# A minibinder for Pythium thioredoxin

Target, thioredoxin from Pythium: MIHVTSDEQFKSAIAAADKFTIASFSAPWCGSCKMIKSKVEKLGEELADKSSLLKLDAEELEELFEELEVESFPHFRVYKNGELLGEYTGANFPHFRVYKNGELLGEYTGAKFEKVEEFIRGIVA

Starting binder: SEEYRRYMLAFFSSAENIEEAKKAGYTLDAARRARRFYSRRGNTFMTELLDEVIEKMEAYERRKAQ

Computed backbone of the complex, before any changes:
């Protein structure tokens, strides 16, 4: 797992030809990011022979996030040899249900680690 | 989307929901930091939505402190 602190570090990492680069985009104000953090880190360790896990923080890398047009979190991208192979965005809020007079009006699901895992493994396999 | 806005505003109109969100890390501080993020990027939809959410959370905290 690599904590990214500069644009140069990120751009160098995604250019790797012999391994996948899994980029995890988050923000310190993102509750869903916090909820899945340890599981994402464990997945990165499991895939370390085939990939590198990068962690990027929106408050540390404001200009890079603007350049990449990343504004929803948690957000994941998988690269190899400088090519973006796929991206996935989870919901920013925990799972909520809204009722009125006993009737379900709407439902919002936070980031589900299982969907993140399915996305990453589907590319890195 | 307008559905997301409606959901968010309805959610943050309930004291119980506000307390549940705070337990999950969606505090006033988090909402204010998120607002700054979207404002800097010119995302008026999210900025205006978060202004309303912050107002609801602030009003709740004032009422709670009585």
């Amino acid at each position: 797992m690599i904590h990214v602190t500069s644009d140069e570090q990120f751009k160098s990492a995604i250019a790797a030809a012999d391994k996948f680069t899994i980029a995890s985009f988050s923000a310190p104000w993102c509750g869903s990011c916090k909820m899945i953090k340890s599981k994402v880190e464990k997945l990165g360790e499991e895939l370390a022979d085939k990939s590198s896990l990068l962690k990027l923080d929106a408050e540390e890398l404001e200009e890079l996030f603007e350049e990449l047009e990343v504004e929803s979190f948690p957000h994941f991208r998988v690269y190899k040899n400088g090519e973006l192979l796929g991206e996935y965005t989870g919901a920013n809020f925990p799972h909520f249900r809204v009722y009125k007079n006993g009737e379900l009006l709407g439902e919002y699901t936070g980031a589900k680690f299982e969907k993140v895992e399915e996305f990453i493994r589907g590319i890195v396999a | 989307s307008e559905e997301y806005r409606r959901y968010m505003l309805a959610f943050f109109s309930s004291a119980e929901n506000i307390e549940e969100a705070k337990k999950a890390g969606y505090t006033l501080d988090a909402a204010r930091r998120a607002r700054r993020f979207y404002s800097r990027r010119g995302n008026t939809f999210m900025t205006e939505l978060l202004d309303e959410v912050i107002e609801k959370m602030e009003a709740y905290e004032r009422r709670k402190a009585q």

All structures and binding outcomes here are computed predictions, not measurements.

## 1. Phe37Trp

Binder Phe37, in helix 3, rests against target Trp29, Ala58, Glu71 and Phe73. Might this mutant be expected to bind more poorly than the starting design, our first reference?

Result: No, binding should be similar, so the reference stays. Trp37 keeps much of the packing and hydrogen-bonds to the target's Glu71 backbone, but binder Tyr38 loses that bond, perhaps cancelling the gain.

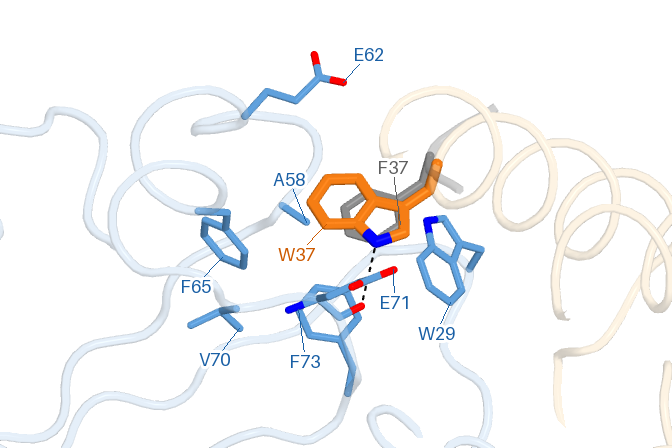
Phe37Trp beside target Trp29, Glu71 and Phe73, with the old side chain gray, the new orange and the target blue. These views use one predicted model apiece and draw its polar contacts as dashes; the text follows the consensus of the predictions, so the two can differ.

## 2. Arg33Tyr + Phe37Tyr

Binder Arg33 touches target Pro28 and Trp29 and forms a salt bridge with Glu59; Phe37 sits one turn along. Should we worry about binding?

Result: Yes, it is predicted to worsen. No reliable bound structure emerges. The lost charge or a buried hydroxyl could be responsible.

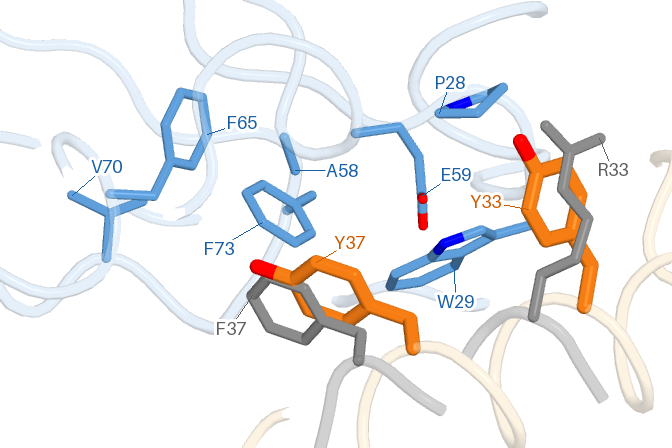
Arg33Tyr + Phe37Tyr near target Trp29, Glu59 and Phe73.

## 3. Phe37Arg

Binder Phe37 lies between target Trp29 and Phe73. Does arginine here impair predicted binding?

Result: Yes, severely. The model cannot place the binder with confidence, probably because this largely nonpolar patch suits a ring better than a charge.

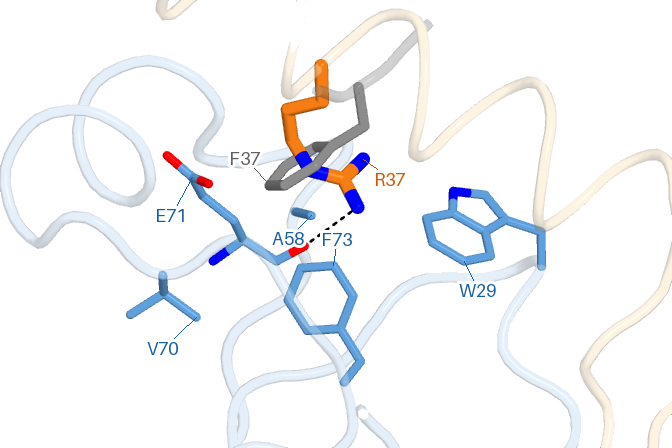
Phe37Arg near target Trp29, Ala58 and Phe73.

## 4. Tyr26Trp

Binder loop residue Tyr26 contacts target Gly31 and Asn92 through Pro94, hydrogen-bonding to Ser32, Asn92 and Phe93. True or false: predicted binding falls below the reference.

Result: False, it is about equal, and the reference stays. Trp26 retains only target Pro94. New contacts, including binder Tyr38 with target Asn92 and binder Met46 with target Phe93, may compensate.

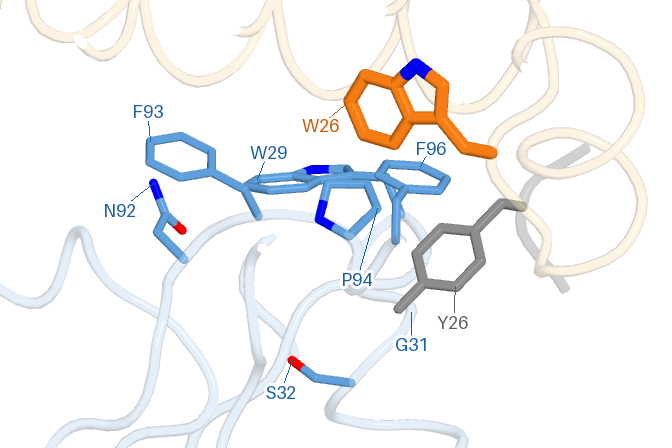
Tyr26Trp near target Ser32, Asn92 and Pro94.

## 5. Tyr26Leu + Phe37Tyr + Tyr38Leu + Arg40Leu

Besides the Tyr26 and Phe37 contacts, binder Tyr38 touches target Trp29 and bonds to Glu71's backbone, while binder Arg40 pairs with target Glu62. Would these mutations disrupt binding?

Result: Yes, weaker binding is predicted, with an uncertain placement. Leucine cannot replace those polar side-chain interactions, though no single mutation can be blamed.

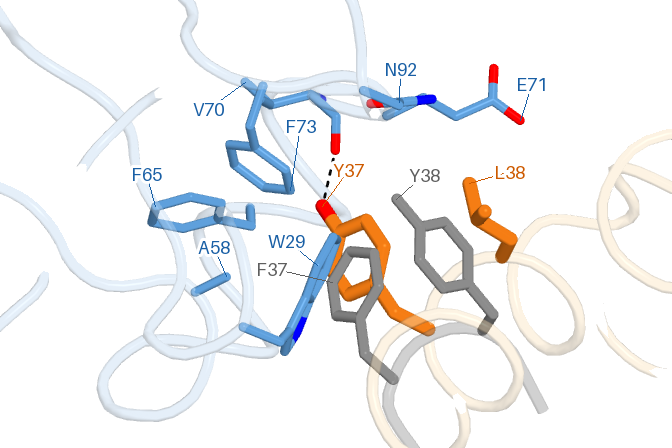
Phe37Tyr + Tyr38Leu near target Trp29, Glu71 and Phe73.

## 6. Tyr7Asp + Ala30Gln + Tyr38Phe + Arg41Tyr

Binder Tyr7, in helix 1, lies against target Phe96, Val98 and Tyr108. Binder Ala30 and Tyr38 touch target Trp29, and binder Arg41 reaches target Phe65, Glu66 and Glu71. Might we expect poorer binding?

Result: Yes, poorer binding is expected, and the bound arrangement is uncertain. Aspartate facing a hydrophobic surface is one plausible cause among several.

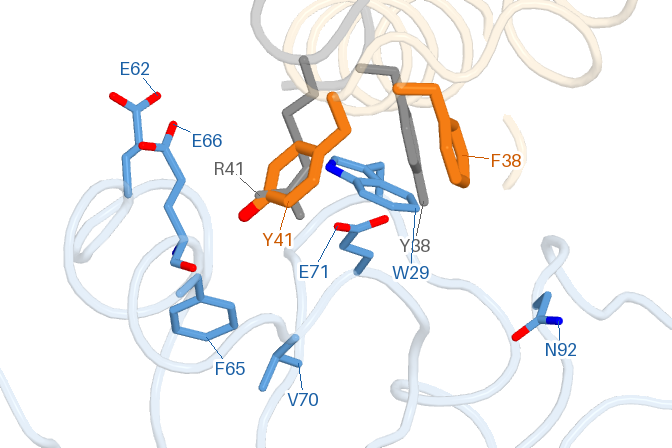
Tyr38Phe + Arg41Tyr near target Trp29, Glu66 and Glu71.

## 7. Arg36Asn

Binder Arg36, in helix 3, forms a salt bridge with target Glu62. Is this mutation cause for concern?

Result: No, predicted binding holds level, and the reference stays. Asn36 makes no lasting contact. The bridge may be dispensable because binder Arg40 also pairs with Glu62.

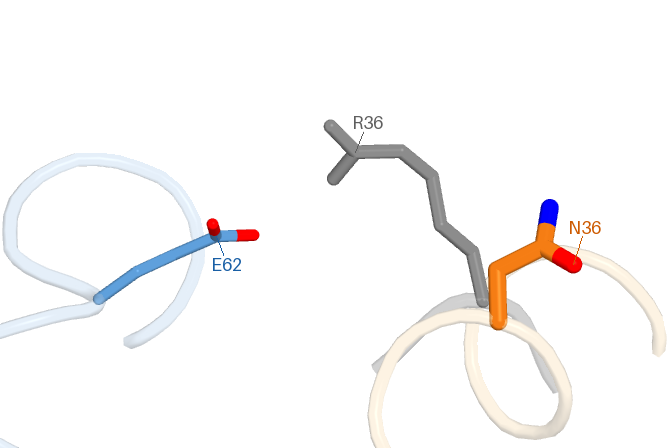
Arg36Asn near target Glu62.

## 8. Ala10Glu + Phe11Ile

In helix 1, binder Ala10 grazes target Val98 and binder Phe11 leans on target Phe96. Does this pair impair predicted binding?

Result: No, it improves it, and the mutant becomes the reference. Ile11 meets both target Pro94 and Phe96, while Glu10 only brushes target Lys100. The branched side chain may fit better, but the mutations are not tested separately.

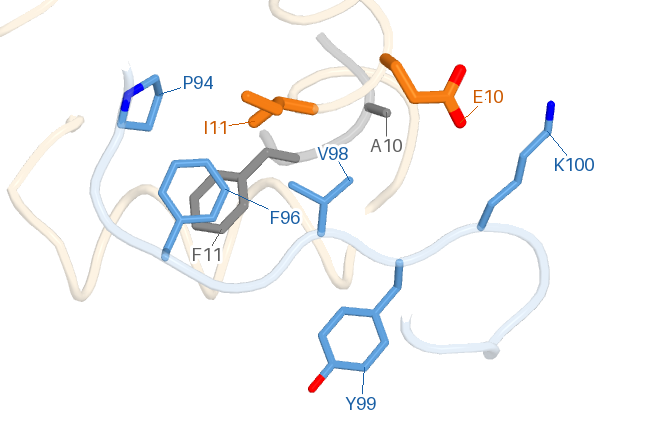
Ala10Glu + Phe11Ile near target Pro94, Phe96 and Lys100.

## 9. Ile11Phe + Arg41Gln

In this reference, binder Ile11 contacts target Pro94 and Phe96, and binder Arg41 lies along target Glu71. True or false: predicted binding weakens.

Result: True. Phe11 loses target Pro94, and Gln41 hydrogen-bonds to the target's Val70 backbone but brings no positive charge to this acidic region. Either change could contribute.

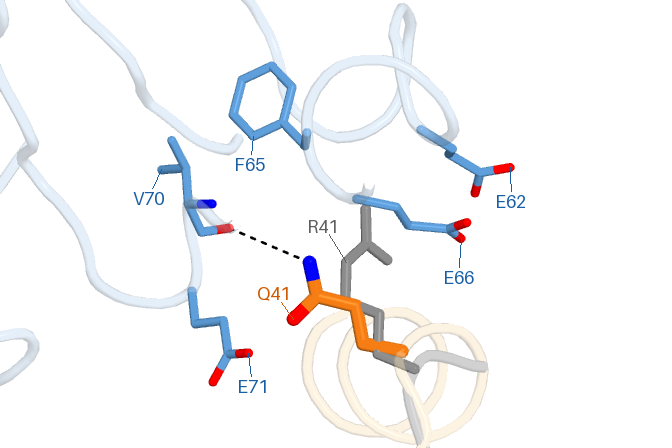
Arg41Gln near target Glu66, Val70 and Glu71.

## 10. Met8Ile + Ile11Leu + Glu20Lys + Tyr26Thr

Binder Met8, Ile11 and Tyr26 all touch target Pro94; binder Glu20, in helix 2, skims target Phe96, Arg97 and Tyr99. Would these mutations disrupt binding?

Result: No, predicted binding looks undisturbed, and the reference stays. Ile8 and Thr26 meet target Phe93, Leu11 and Lys20 meet target Phe96, and Leu11 also reaches Val98. This surface seems to accept alternative packing.

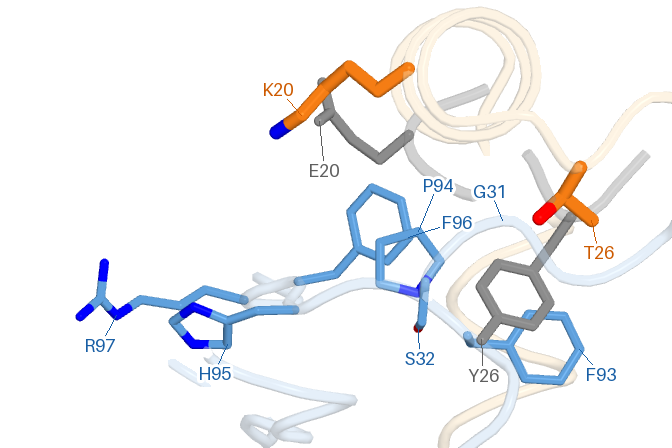
Glu20Lys + Tyr26Thr near target Phe93, Pro94 and Phe96.

## 11. Glu16Ala + Ala30Gly

Binder Glu16, in helix 2, rests on target Tyr99, and binder Ala30 on target Trp29. Might this mutant be expected to bind more poorly?

Result: No, binding should be similar, leaving the reference unchanged. Ala16 loses steady contact and Gly30 hardly reaches Trp29, suggesting that both original contacts are minor.

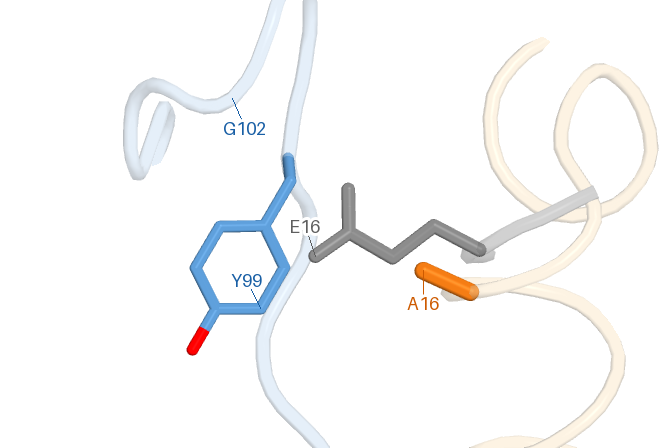
Glu16Ala near target Tyr99 and Gly102.

## 12. Met8Tyr + Glu20Gln + Arg33Gln + Phe37Trp

Binder Met8 touches target Pro94, and binder Glu20 skims the strand beyond it. Binder Arg33 pairs with target Glu59, and both it and Phe37 contact target Trp29. Should we fear for binding?

Result: No, it is predicted to strengthen, making this the reference. Tyr8 meets target Phe93, Gln20 stays peripheral and Gln33 keeps target Trp29. Trp37 adds a hydrogen bond to the target's Ala58 backbone, and binder Arg40 takes over the Glu59 bridge. Phe37Trp alone is neutral in mutant 1, so the gain probably involves other mutations.

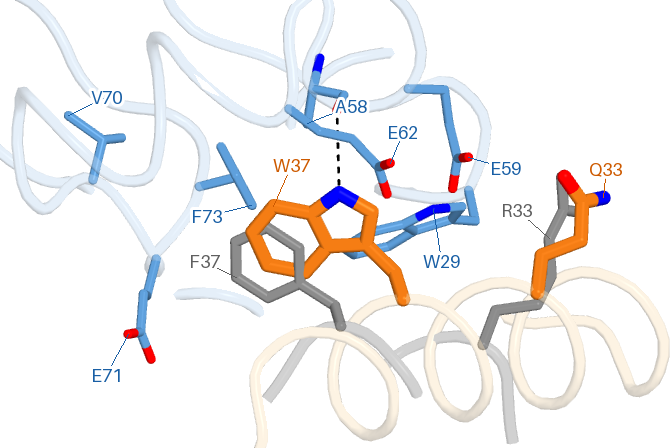
Arg33Gln + Phe37Trp near target Trp29, Ala58 and Glu59.

## 13. Arg41Glu

Binder Arg41 now lies against target Glu66 and Glu71, forming a salt bridge with the latter. Does reversing its charge impair predicted binding?

Result: Yes, it does. Glu41 sits near both target carboxylates, so repulsion likely replaces attraction.

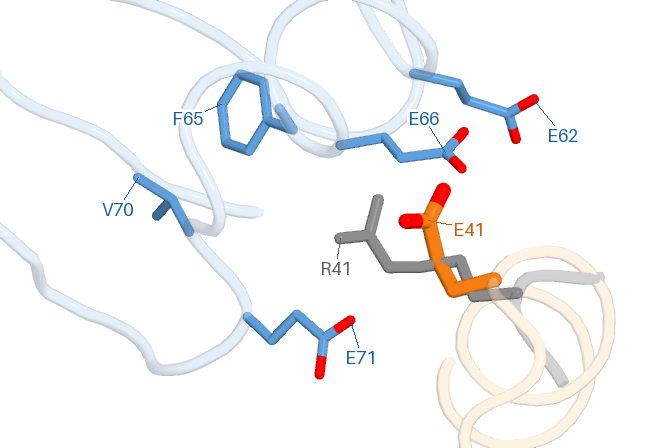
Arg41Glu near target Glu66 and Glu71.

## 14. Tyr8Leu + Ile11Phe + Ala24Leu + Arg41Gln

Binder Tyr8 and Ile11 touch target Phe93, Ile11 also meeting Phe96. Binder Ala24 touches target Pro94, and binder Arg41 pairs with target Glu71. True or false: predicted binding falls below the reference.

Result: False, it is about equal, and the reference stays. Leu8 disengages, Phe11 keeps target Phe96, and Leu24 and Gln41 only graze the target. Binder Trp37 and Arg40 gain packing with target Glu62, but the contacts do not clearly explain why Ile11Phe + Arg41Gln is tolerated here, unlike in mutant 9.

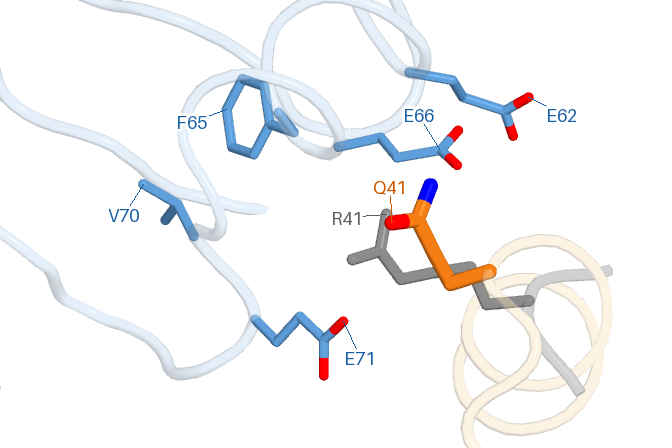
Arg41Gln near target Glu62, Glu66 and Glu71.

## 15. Ala24Glu

Binder Ala24, in helix 2, sits against target Pro94. Would glutamate disrupt binding?

Result: No, it enhances predicted binding and is carried into the reference. Glu24 keeps target Pro94, reaches Met35 and hydrogen-bonds to the His95 backbone. Binder Tyr4 and Tyr8 also gain bonds to the target's Asn92 backbone. Length combined with a hydrogen-bond acceptor probably helps.

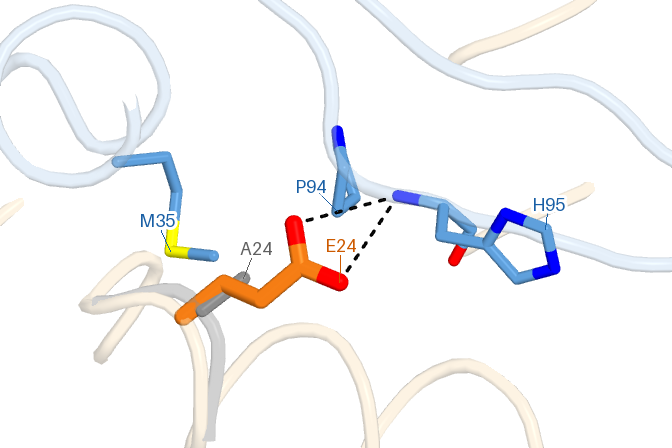
Ala24Glu near target Met35, Pro94 and His95.

## 16. Ile11Phe + Gln20Ser + Ala21Val + Trp37Asn

Binder Ile11 and Ala21 touch target Pro94, and binder Gln20 brushes target His95. Binder Trp37 spans target Trp29, Ala58, Phe65, Glu71 and Phe73. Might we expect poorer binding?

Result: Yes, much poorer binding is expected, with no trustworthy bound structure. Losing the ring at position 37 is the leading suspect given mutant 3, though the other mutations may contribute.

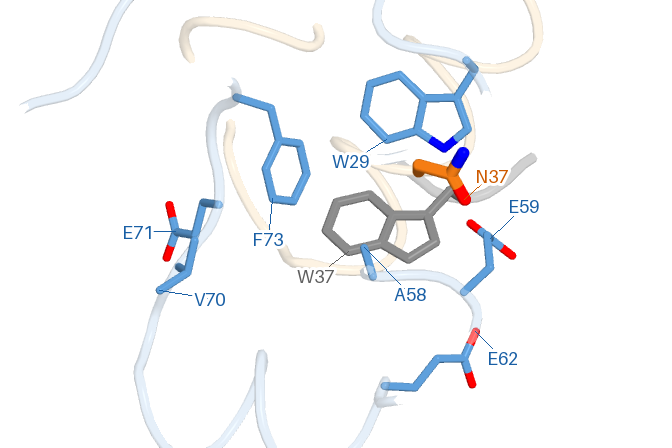
Trp37Asn near target Trp29, Phe65 and Phe73.

## What the predictions favor

Mutant 15 is the best design, predicted with a confident interface and far better binding than the start. It carries Met8Tyr + Ala10Glu + Phe11Ile + Glu20Gln + Ala24Glu + Arg33Gln + Phe37Trp.

Final binder: SEEYRRYYLEIFSSAENIEQAKKEGYTLDAARQARRWYSRRGNTFMTELLDEVIEKMEAYERRKAQ

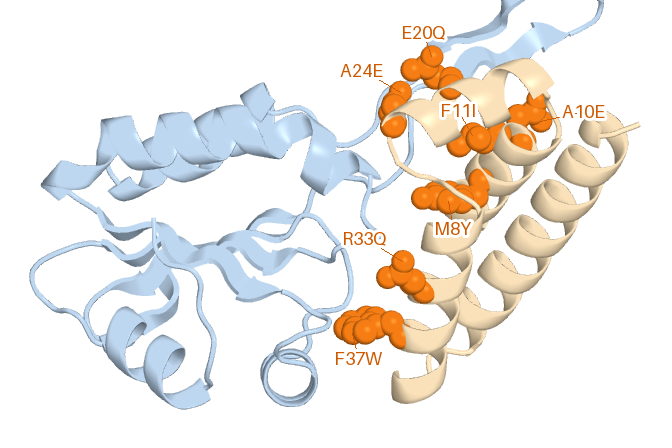
The final complex, target pale blue and binder pale orange, with changed side chains as orange spheres.

The predictions favor phenylalanine or tryptophan at binder position 37, against target Trp29 and Phe73. Beside it, arginines at binder positions 40 and 41 complement target Glu59, Glu62 and Glu71, while binder Arg33 and Arg36 appear replaceable.

Target Phe93, Pro94 and Phe96 form another patch, suited to aromatic or aliphatic side chains such as binder Tyr4, Tyr7, Tyr8 and Ile11. Glutamate at binder position 24 adds a backbone hydrogen bond there, while position 26 tolerates substitution.

The predictions argue against arginine at binder position 37 and negative charge at 41. Tyrosine or asparagine at 37 and aspartate at 7 also merit caution, though they appear only alongside other mutations.